Fitting a nanobody to a bacterial HNH nuclease domain-containing protein

An aspartate on a loop, just ahead of a helix rich in hydrophobic side chains, marks this site on a bacterial HNH nuclease domain-containing protein. The binder is a 118-residue nanobody. Every structure and binding verdict here is a computed prediction, not a measurement.

Target sequence: MAHQVNRTLLNEPFDQLIVLYVWSKATIIPKHDQNEIRKDRCGAWIKFADYGNVNSEYGWEIDHEKPVAKGGTDDLKNLQPLHWRNNRGKGDNWPDWTCSYKSSK

Starting nanobody: QVQLVEYGGGSVQAGGYLRLSCVASGSLSDLPVVGWYRQAPGKERELVASILLSGLTYYADSVKGRFTISRDNAKNTVYLQMNSLKPEDTAVYYCAAYSSETANTRYWGQGTQVTVSS

Folding the sequences together gives this model.
């Protein structure tokens, strides 16, 4: 049984409070509205409104740092914001993985 | 564990105001994210406002500029000040929070009714 990306341990959508909390972990971009746009740990720009949107240049997802496939859970410390391209590049790789995408800005 | 109790609901005319309180039985410092949801009859529950332990806030577009969320950690209370109320704001309002441990443990209050008359 494969865990789906951007889902809880039980393959349910994350509650919006959790989405906001995970968003707050993303890096603030100076002189930009921190409630609208930030960047993930790889330097990819993400927009809050584009959560879960893989058709957006700024789309992002909640990632389990330790993947569910490797025993990762929904502990808040295990949840991070990743641009959807970086989430795809990470896959189930952990603890060692490499960023796939960084915004040119 | 943590219990959340909402206060301050009631009936008010359109254009009026109410202040809701969400009192936690434990320390708010253990609740990194707290929010207010509402559910009108026949509609899905929606997040109205939330506040992080850091002070960062979020508001739904439908309430932005009219509602203000705040927290007083000394009183273990999160407030929702609701101004310029509209009949569309009529709903049961719920306080919800997540513990610092896991996204799987969400605490809910019992809800408080807000009714806004034309």
């Amino acid at each position: 049984m494969a865990h789906q990306v951007n889902r809880t341990l039980l393959n349910e959508p994350f509650d919006q409070l959790i989405v906001l909390y995970v968003w707050s972990k993303a890096t603030i971009i100076p002189k930009h509205d921190q409630n609208e746009i930030r960047k993930d740990r790889c330097g990819a720009w993400i927009k809050f409104a584009d959560y879960g949107n893989v058709n957006s240049e700024y789309g992002w997802e909640i990632d389990h740092e330790k993947p569910v496939a490797k025993g990762g859970t929904d502990d808040l410390k295990n949840l991070q914001p990743l641009h959807w391209r970086n989430n795809r590049g990470k896959g189930d790789n952990w603890p060692d993985w490499t960023c796939s995408y960084k915004s040119s800005k | 564990q943590v219990q959340l109790v909402e206060y301050g609901g009631g009936s008010v005319q359109a254009g009026g105001y109410l202040r809701l309180s969400c009192v936690a039985s434990g320390s708010l410092s253990d609740l990194p994210v707290v929010g207010w949801y509402r559910q009108a009859p026949g509609k899905e529950r929606e997040l109205v406002a939330s506040i992080l332990l850091s002070g960062l806030t979020y508001y739904a577009d439908s309430v932005k500029g009219r509602f203000t969320i705040s927290r007083d950690n000394a009183k273990n209370t999160v407030y929702l000040q609701m101004n310029s109320l509209k009949p569309e704001d009529t709903a049961v309002y719920y306080c919800a929070a997540y513990s610092s441990e896991t996204a799987n443990t969400r605490y809910w209050g019992q809800g408080t009714q807000v009714t806004v008359s034309s």

Numbering runs sequentially along each chain, without an antibody scheme. The aspartate is target D15, and the helix carries L17, I18, L20, Y21 and S24. Each design makes substitutions in the template, the best nanobody so far, and replaces it only by improving on it.

What is the predicted binding outcome of L56V? No meaningful shift. The CDR2 leucine rests against target S24 and Q34, while the shorter valine keeps no lasting contact, so those touches appear dispensable.

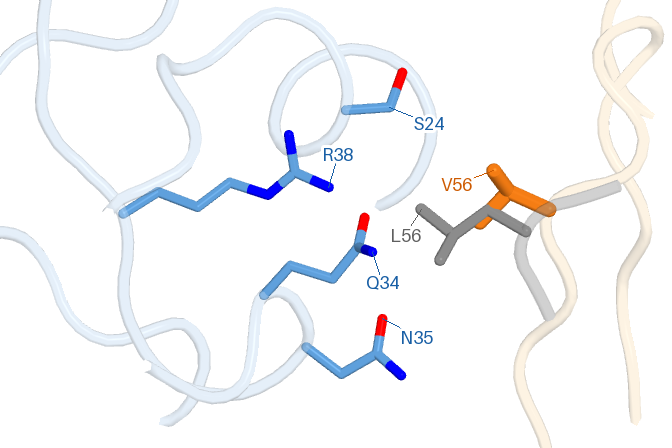
L56V near target S24, Q34, N35 and R38, with the old side chain gray, the new one orange and target residues blue. Here and below, any dashes link polar atoms that lie close in one sampled model; the discussion ignores those that don't recur across predictions.

What is the computed verdict on G35E? Unfavorable: much weaker binding, with no reliable placement of the nanobody. The CDR1 glycine grazes target L17. Glutamate probably brings too much bulk, and a charge, to this hydrophobic spot.

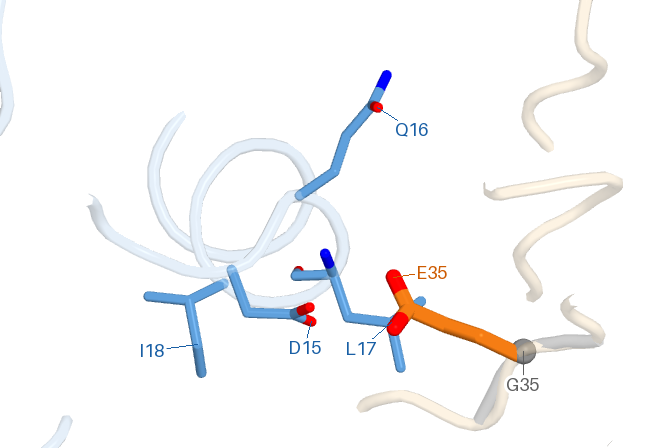
G35E laid onto the template's pose, near target D15, Q16, L17 and I18.

Should L52Q, Y58N and Y98H go into affinity maturation? Yes; together they seem to boost predicted binding, and this design becomes the template. In CDR2, leucine 52 only leans on target L20 and Y21, whereas glutamine keeps Y21 and hydrogen-bonds to S24 and the L20 backbone. Binder N58 keeps target L20 but gives up F48. In CDR3, histidine preserves tyrosine's hydrogen bond to target D15 and its contacts with L17 and I18. The new bonds may help, but no single substitution can take the credit.

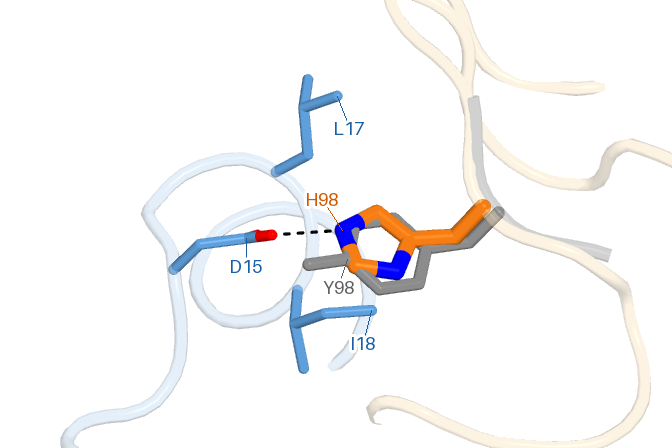
Y98H near target D15, L17 and I18.

What outcome is expected from S50R with L56A? A large reduction in binding, and no trustworthy pose. Both CDR2 residues make only faint contact in this template, S50 with target L17 and L20. Since shortening residue 56 was tolerated before, the long, charged arginine is the likelier culprit.

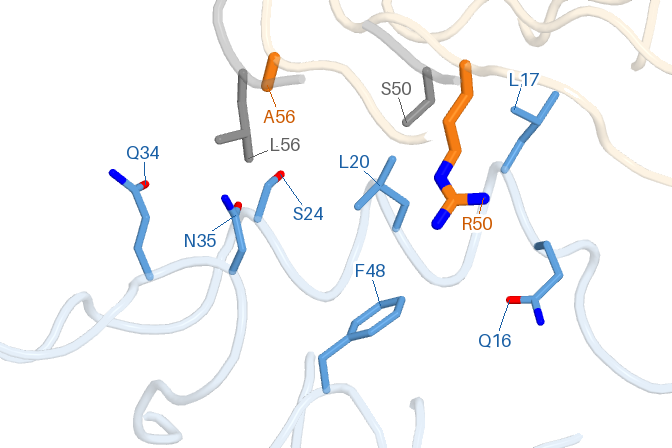
S50R and L56A near target Q16, L17, L20, S24, Q34, N35 and F48.

What is the modeled verdict on A103N with R106H? Indifferent: no real change. In CDR3, residue 103 trades contacts with target F14 and I18 and a backbone bond to D74 for a backbone-mediated bond to D75. Residue 106's salt bridge to target D15 becomes a hydrogen bond, which may be an adequate stand-in.

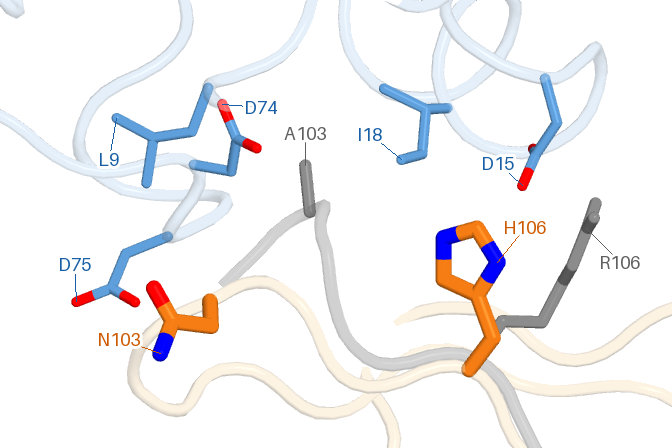
A103N and R106H, with the old binder laid onto the new pose, near target L9, D15, I18, D74 and D75.

Should S50Y, H98K and T102L go forward? No; they seem to undermine predicted binding severely, leaving no credible pose. Tyrosine may crowd target L17 and L20, lysine removes the ring bonded to D15, and leucine enlarges a residue that only skims target D74 to L76. The blame cannot be divided.

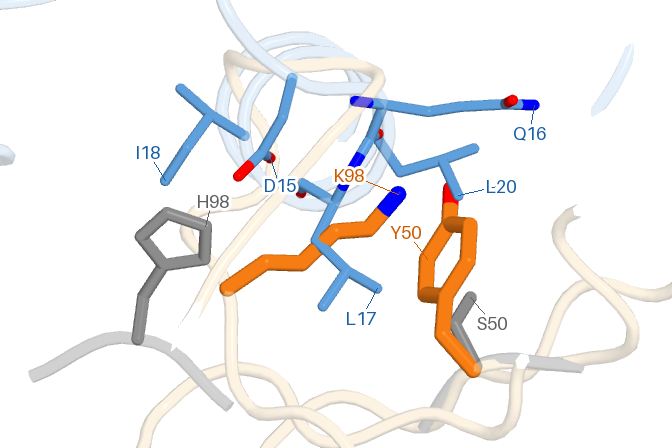
H98K and S50Y laid onto the template's pose, near target D15, Q16, L17, I18 and L20.

What is the predicted outcome of H98N, T102I and A103V? A reduction in binding. Asparagine still bonds to target D15 but no longer covers L17, and isoleucine finds no steady partner. Valine adds hydrophobic contact but loses alanine's backbone bond to target D74, and binder N104 lets go of D74 too. Any of these losses could contribute.

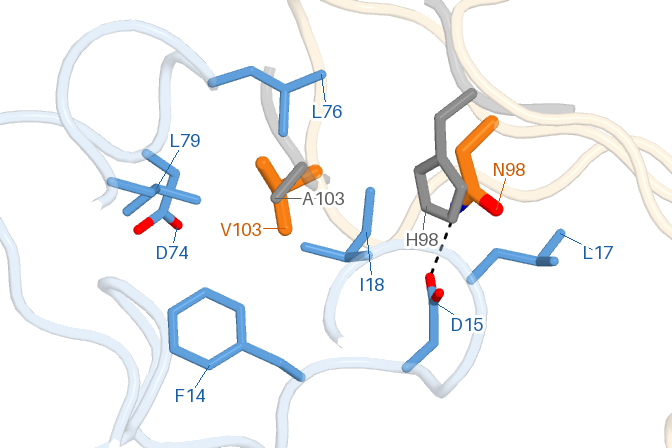
A103V and H98N near target F14, D15, L17, I18, D74, L76 and L79.

What is the computed verdict on H98Y with T102S? Favorable: stronger binding, and a new template. Tyrosine returns with the same partners as histidine, and serine stays as peripheral as threonine. Nearby, the backbone bond to target L76 passes from binder E101 to S100, and binder N104 gains a hydrogen bond to target T8. CDR3 may be seated better, through either substitution or both.

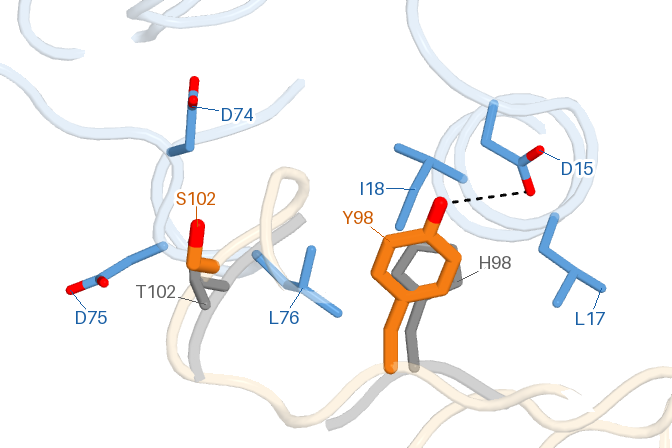
H98Y and T102S near target D15, L17, I18, D74, D75 and L76.

Should Q52V go into the next round? It is optional; predicted binding seems unaffected, so glutamine stays. Valine replaces two hydrogen bonds with nonpolar contact against target L20, Y21 and S24, and binder L56 settles closer. Packing apparently can substitute for polar bonds here.

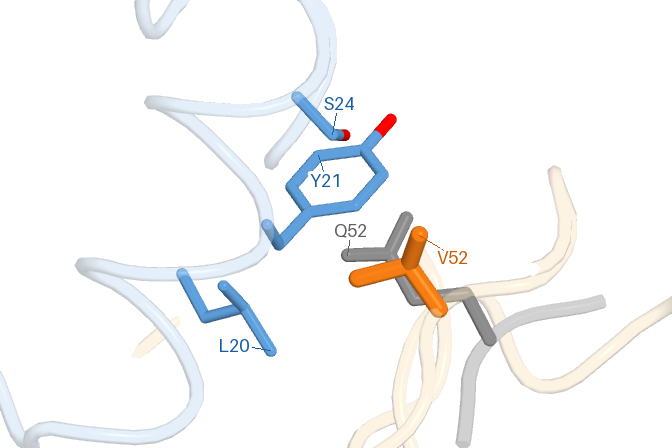
Q52V near target L20, Y21 and S24.

What binding outcome is expected from R106N? A reduction. Arginine pairs its positive charge with target D15, while the short, neutral asparagine makes no lasting contact. Given the earlier histidine design, reaching D15 may matter more than a full salt bridge.

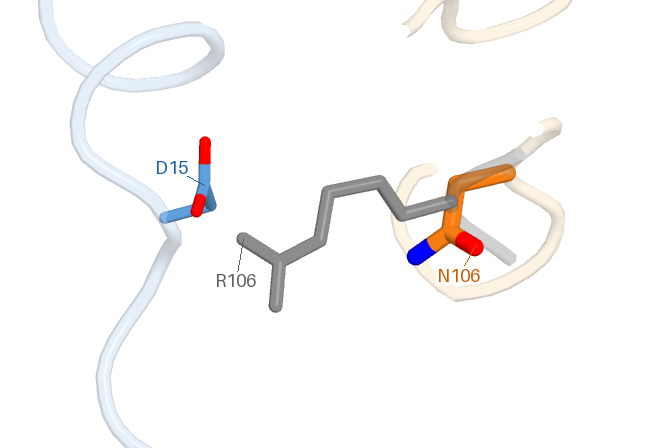
R106N near target D15.

What is the modeled verdict on G35T, Y98F and R106S? Unfavorable: far weaker binding, without a dependable pose. Phenylalanine lacks the hydroxyl that bonds to target D15, serine lacks arginine's reach and charge, and threonine adds bulk beside target L17. Each is a plausible cause.

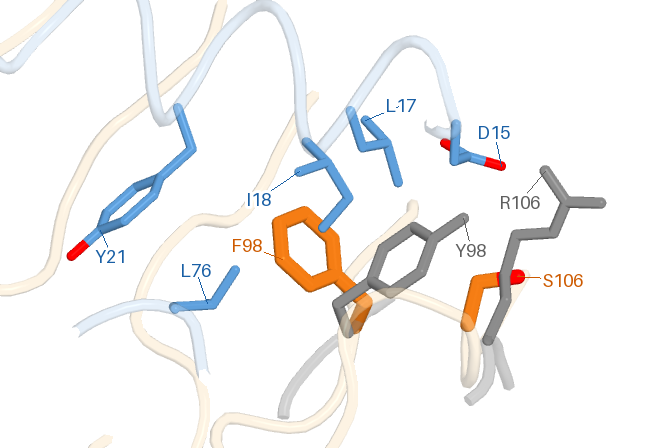
Y98F and R106S near target D15, L17, I18, Y21 and L76.

Should Y98I and S102N be carried forward? No; they seem to undermine predicted binding badly. Isoleucine still touches target D15, L17 and I18 but cannot hydrogen-bond to the carboxylate, while asparagine remains marginal. The missing bond is the likelier explanation, though untested alone.

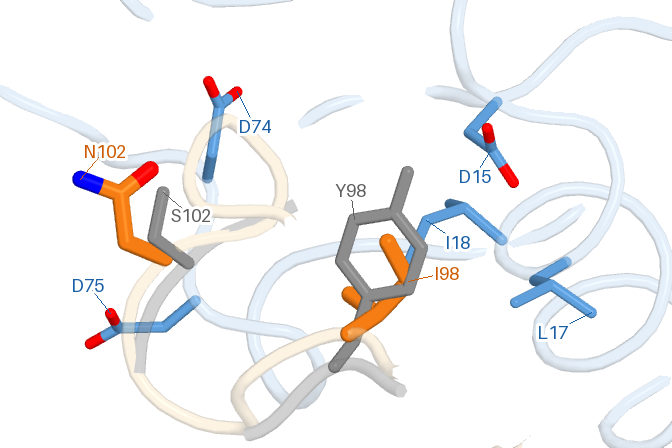
Y98I and S102N near target D15, L17, I18, D74 and D75.

What is the computed binding outcome of V34T? No meaningful shift. Valine and threonine are similar in shape, and at this CDR1 position each just brushes target L17.

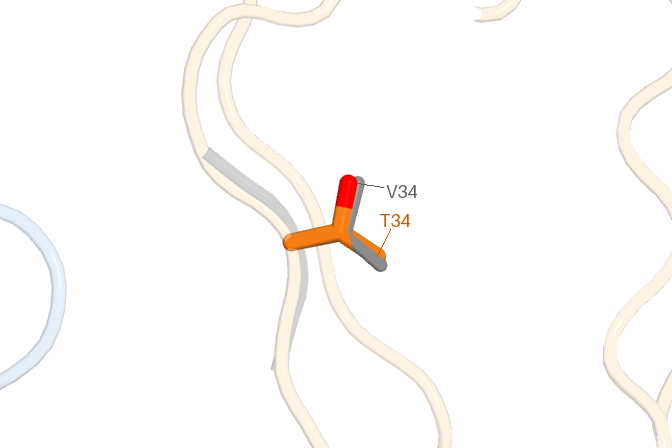
V34T, with no target residue close enough to be drawn.

What is the predicted verdict on Y98R, S100I and S102G? Indifferent: no real change in binding. Arginine turns the hydrogen bond with target D15 into a salt bridge and still lies against L17 and I18. Isoleucine keeps the backbone bond to target L76, and glycine makes only slight contact. Binder Y37 loses its own bond to D15, perhaps offsetting any gain.

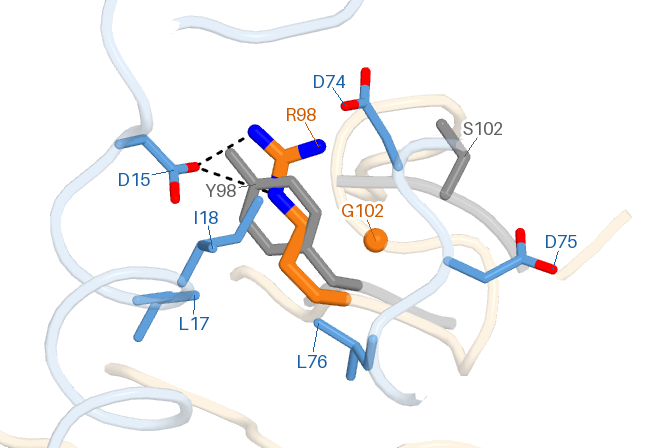
Y98R and S102G near target D15, L17, I18, D74, D75 and L76.

Should G35Y go into affinity maturation? No; predicted binding falls sharply, and no convincing pose emerges. An uncharged ring fails as glutamate did, suggesting that the trouble beside target L17 is lack of room.

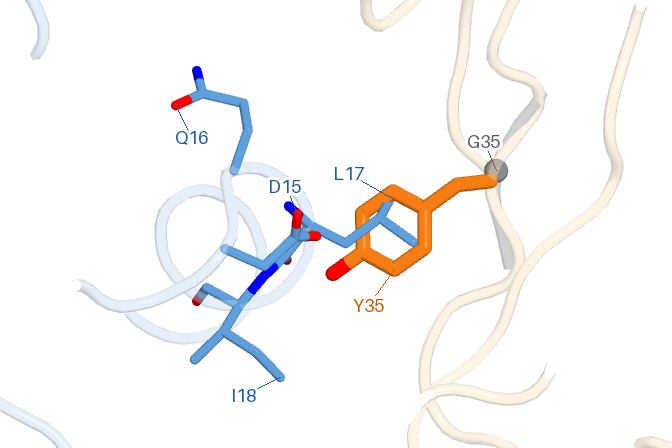
G35Y laid onto the template's pose, near target D15, Q16, L17 and I18.

What is the modeled binding outcome of P32M? A reduction. Both residues meet target Y21 and L76, so the direct contacts do not explain it. Binder N104 loses target T8, and proline's rigidity may help shape CDR1.

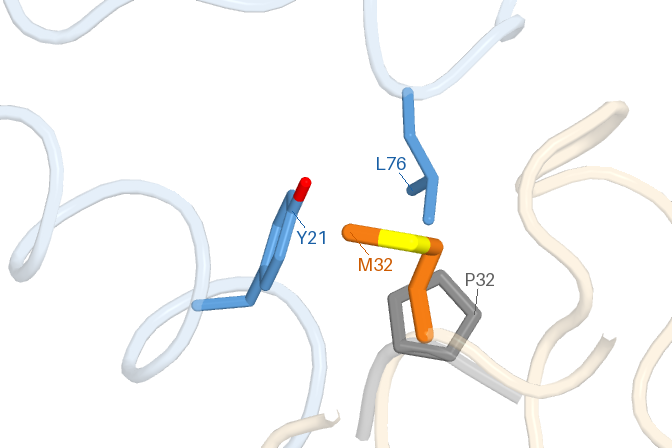
P32M near target Y21 and L76.

What is the expected verdict on P32W, Q52F and E101Y? Unfavorable: much weaker binding. Tryptophan keeps proline's partners, phenylalanine forfeits the hydrogen bonds to target L20 and S24, and tyrosine, like glutamate, hardly engages. CDR3 loses its bonds to target L76 and T8. Since valine was tolerated at 52, added bulk or the missing proline may matter more than glutamine's lost bonds.

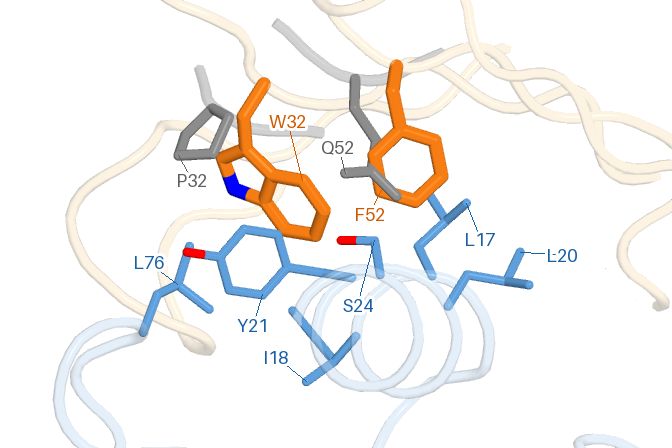
Q52F and P32W near target L17, I18, L20, Y21, S24 and L76.

Should S100W go forward? Yes; it seems to boost predicted binding, and it joins the template. Tryptophan keeps serine's backbone bond to target L76 and adds contact with K77. Its broad ring probably suits the lysine's long hydrocarbon stretch.

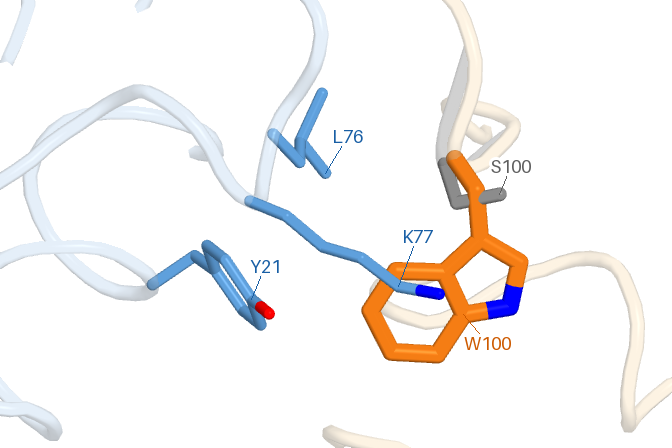
S100W near target Y21, L76 and K77.

That design is the overall best. It carries L52Q, Y58N, S100W and T102S, and its predicted binding is far better than the starting nanobody's.

Final nanobody: QVQLVEYGGGSVQAGGYLRLSCVASGSLSDLPVVGWYRQAPGKERELVASIQLSGLTNYADSVKGRFTISRDNAKNTVYLQMNSLKPEDTAVYYCAAYSWESANTRYWGQGTQVTVSS

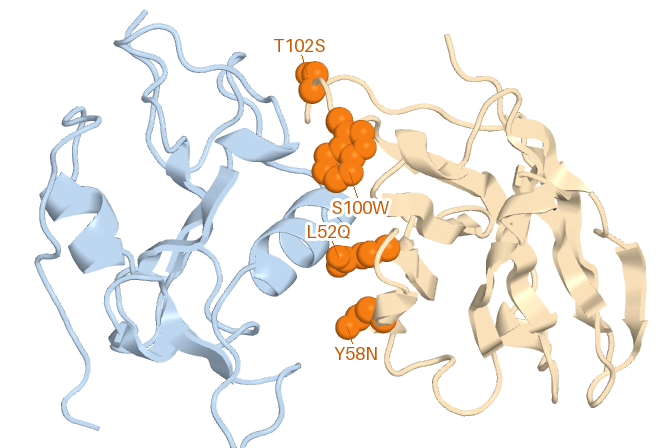
The final complex, with the target pale blue, the binder pale orange and side chains that differ from the start as orange spheres.

The predictions favor surrounding target D15 with hydrogen-bond donors: framework Y37, Y98 and the long, positive R106. Position 98 does best when it both bonds to D15 and covers target L17 and I18, as tyrosine, histidine and arginine do. Binder V33 and L47 add hydrophobic contact with target L17, while position 52 accepts glutamine or valine against target L20, Y21 and S24.

Along CDR3, the models favor tryptophan at 100 against target K77, backbone bonds from 100 and 103 to target L76 and D74, and N104 bonded to target T8 and D74. They argue against replacing binder G35 or P32, enlarging S50, putting a purely nonpolar residue at 98, or shortening 106 until it cannot reach target D15.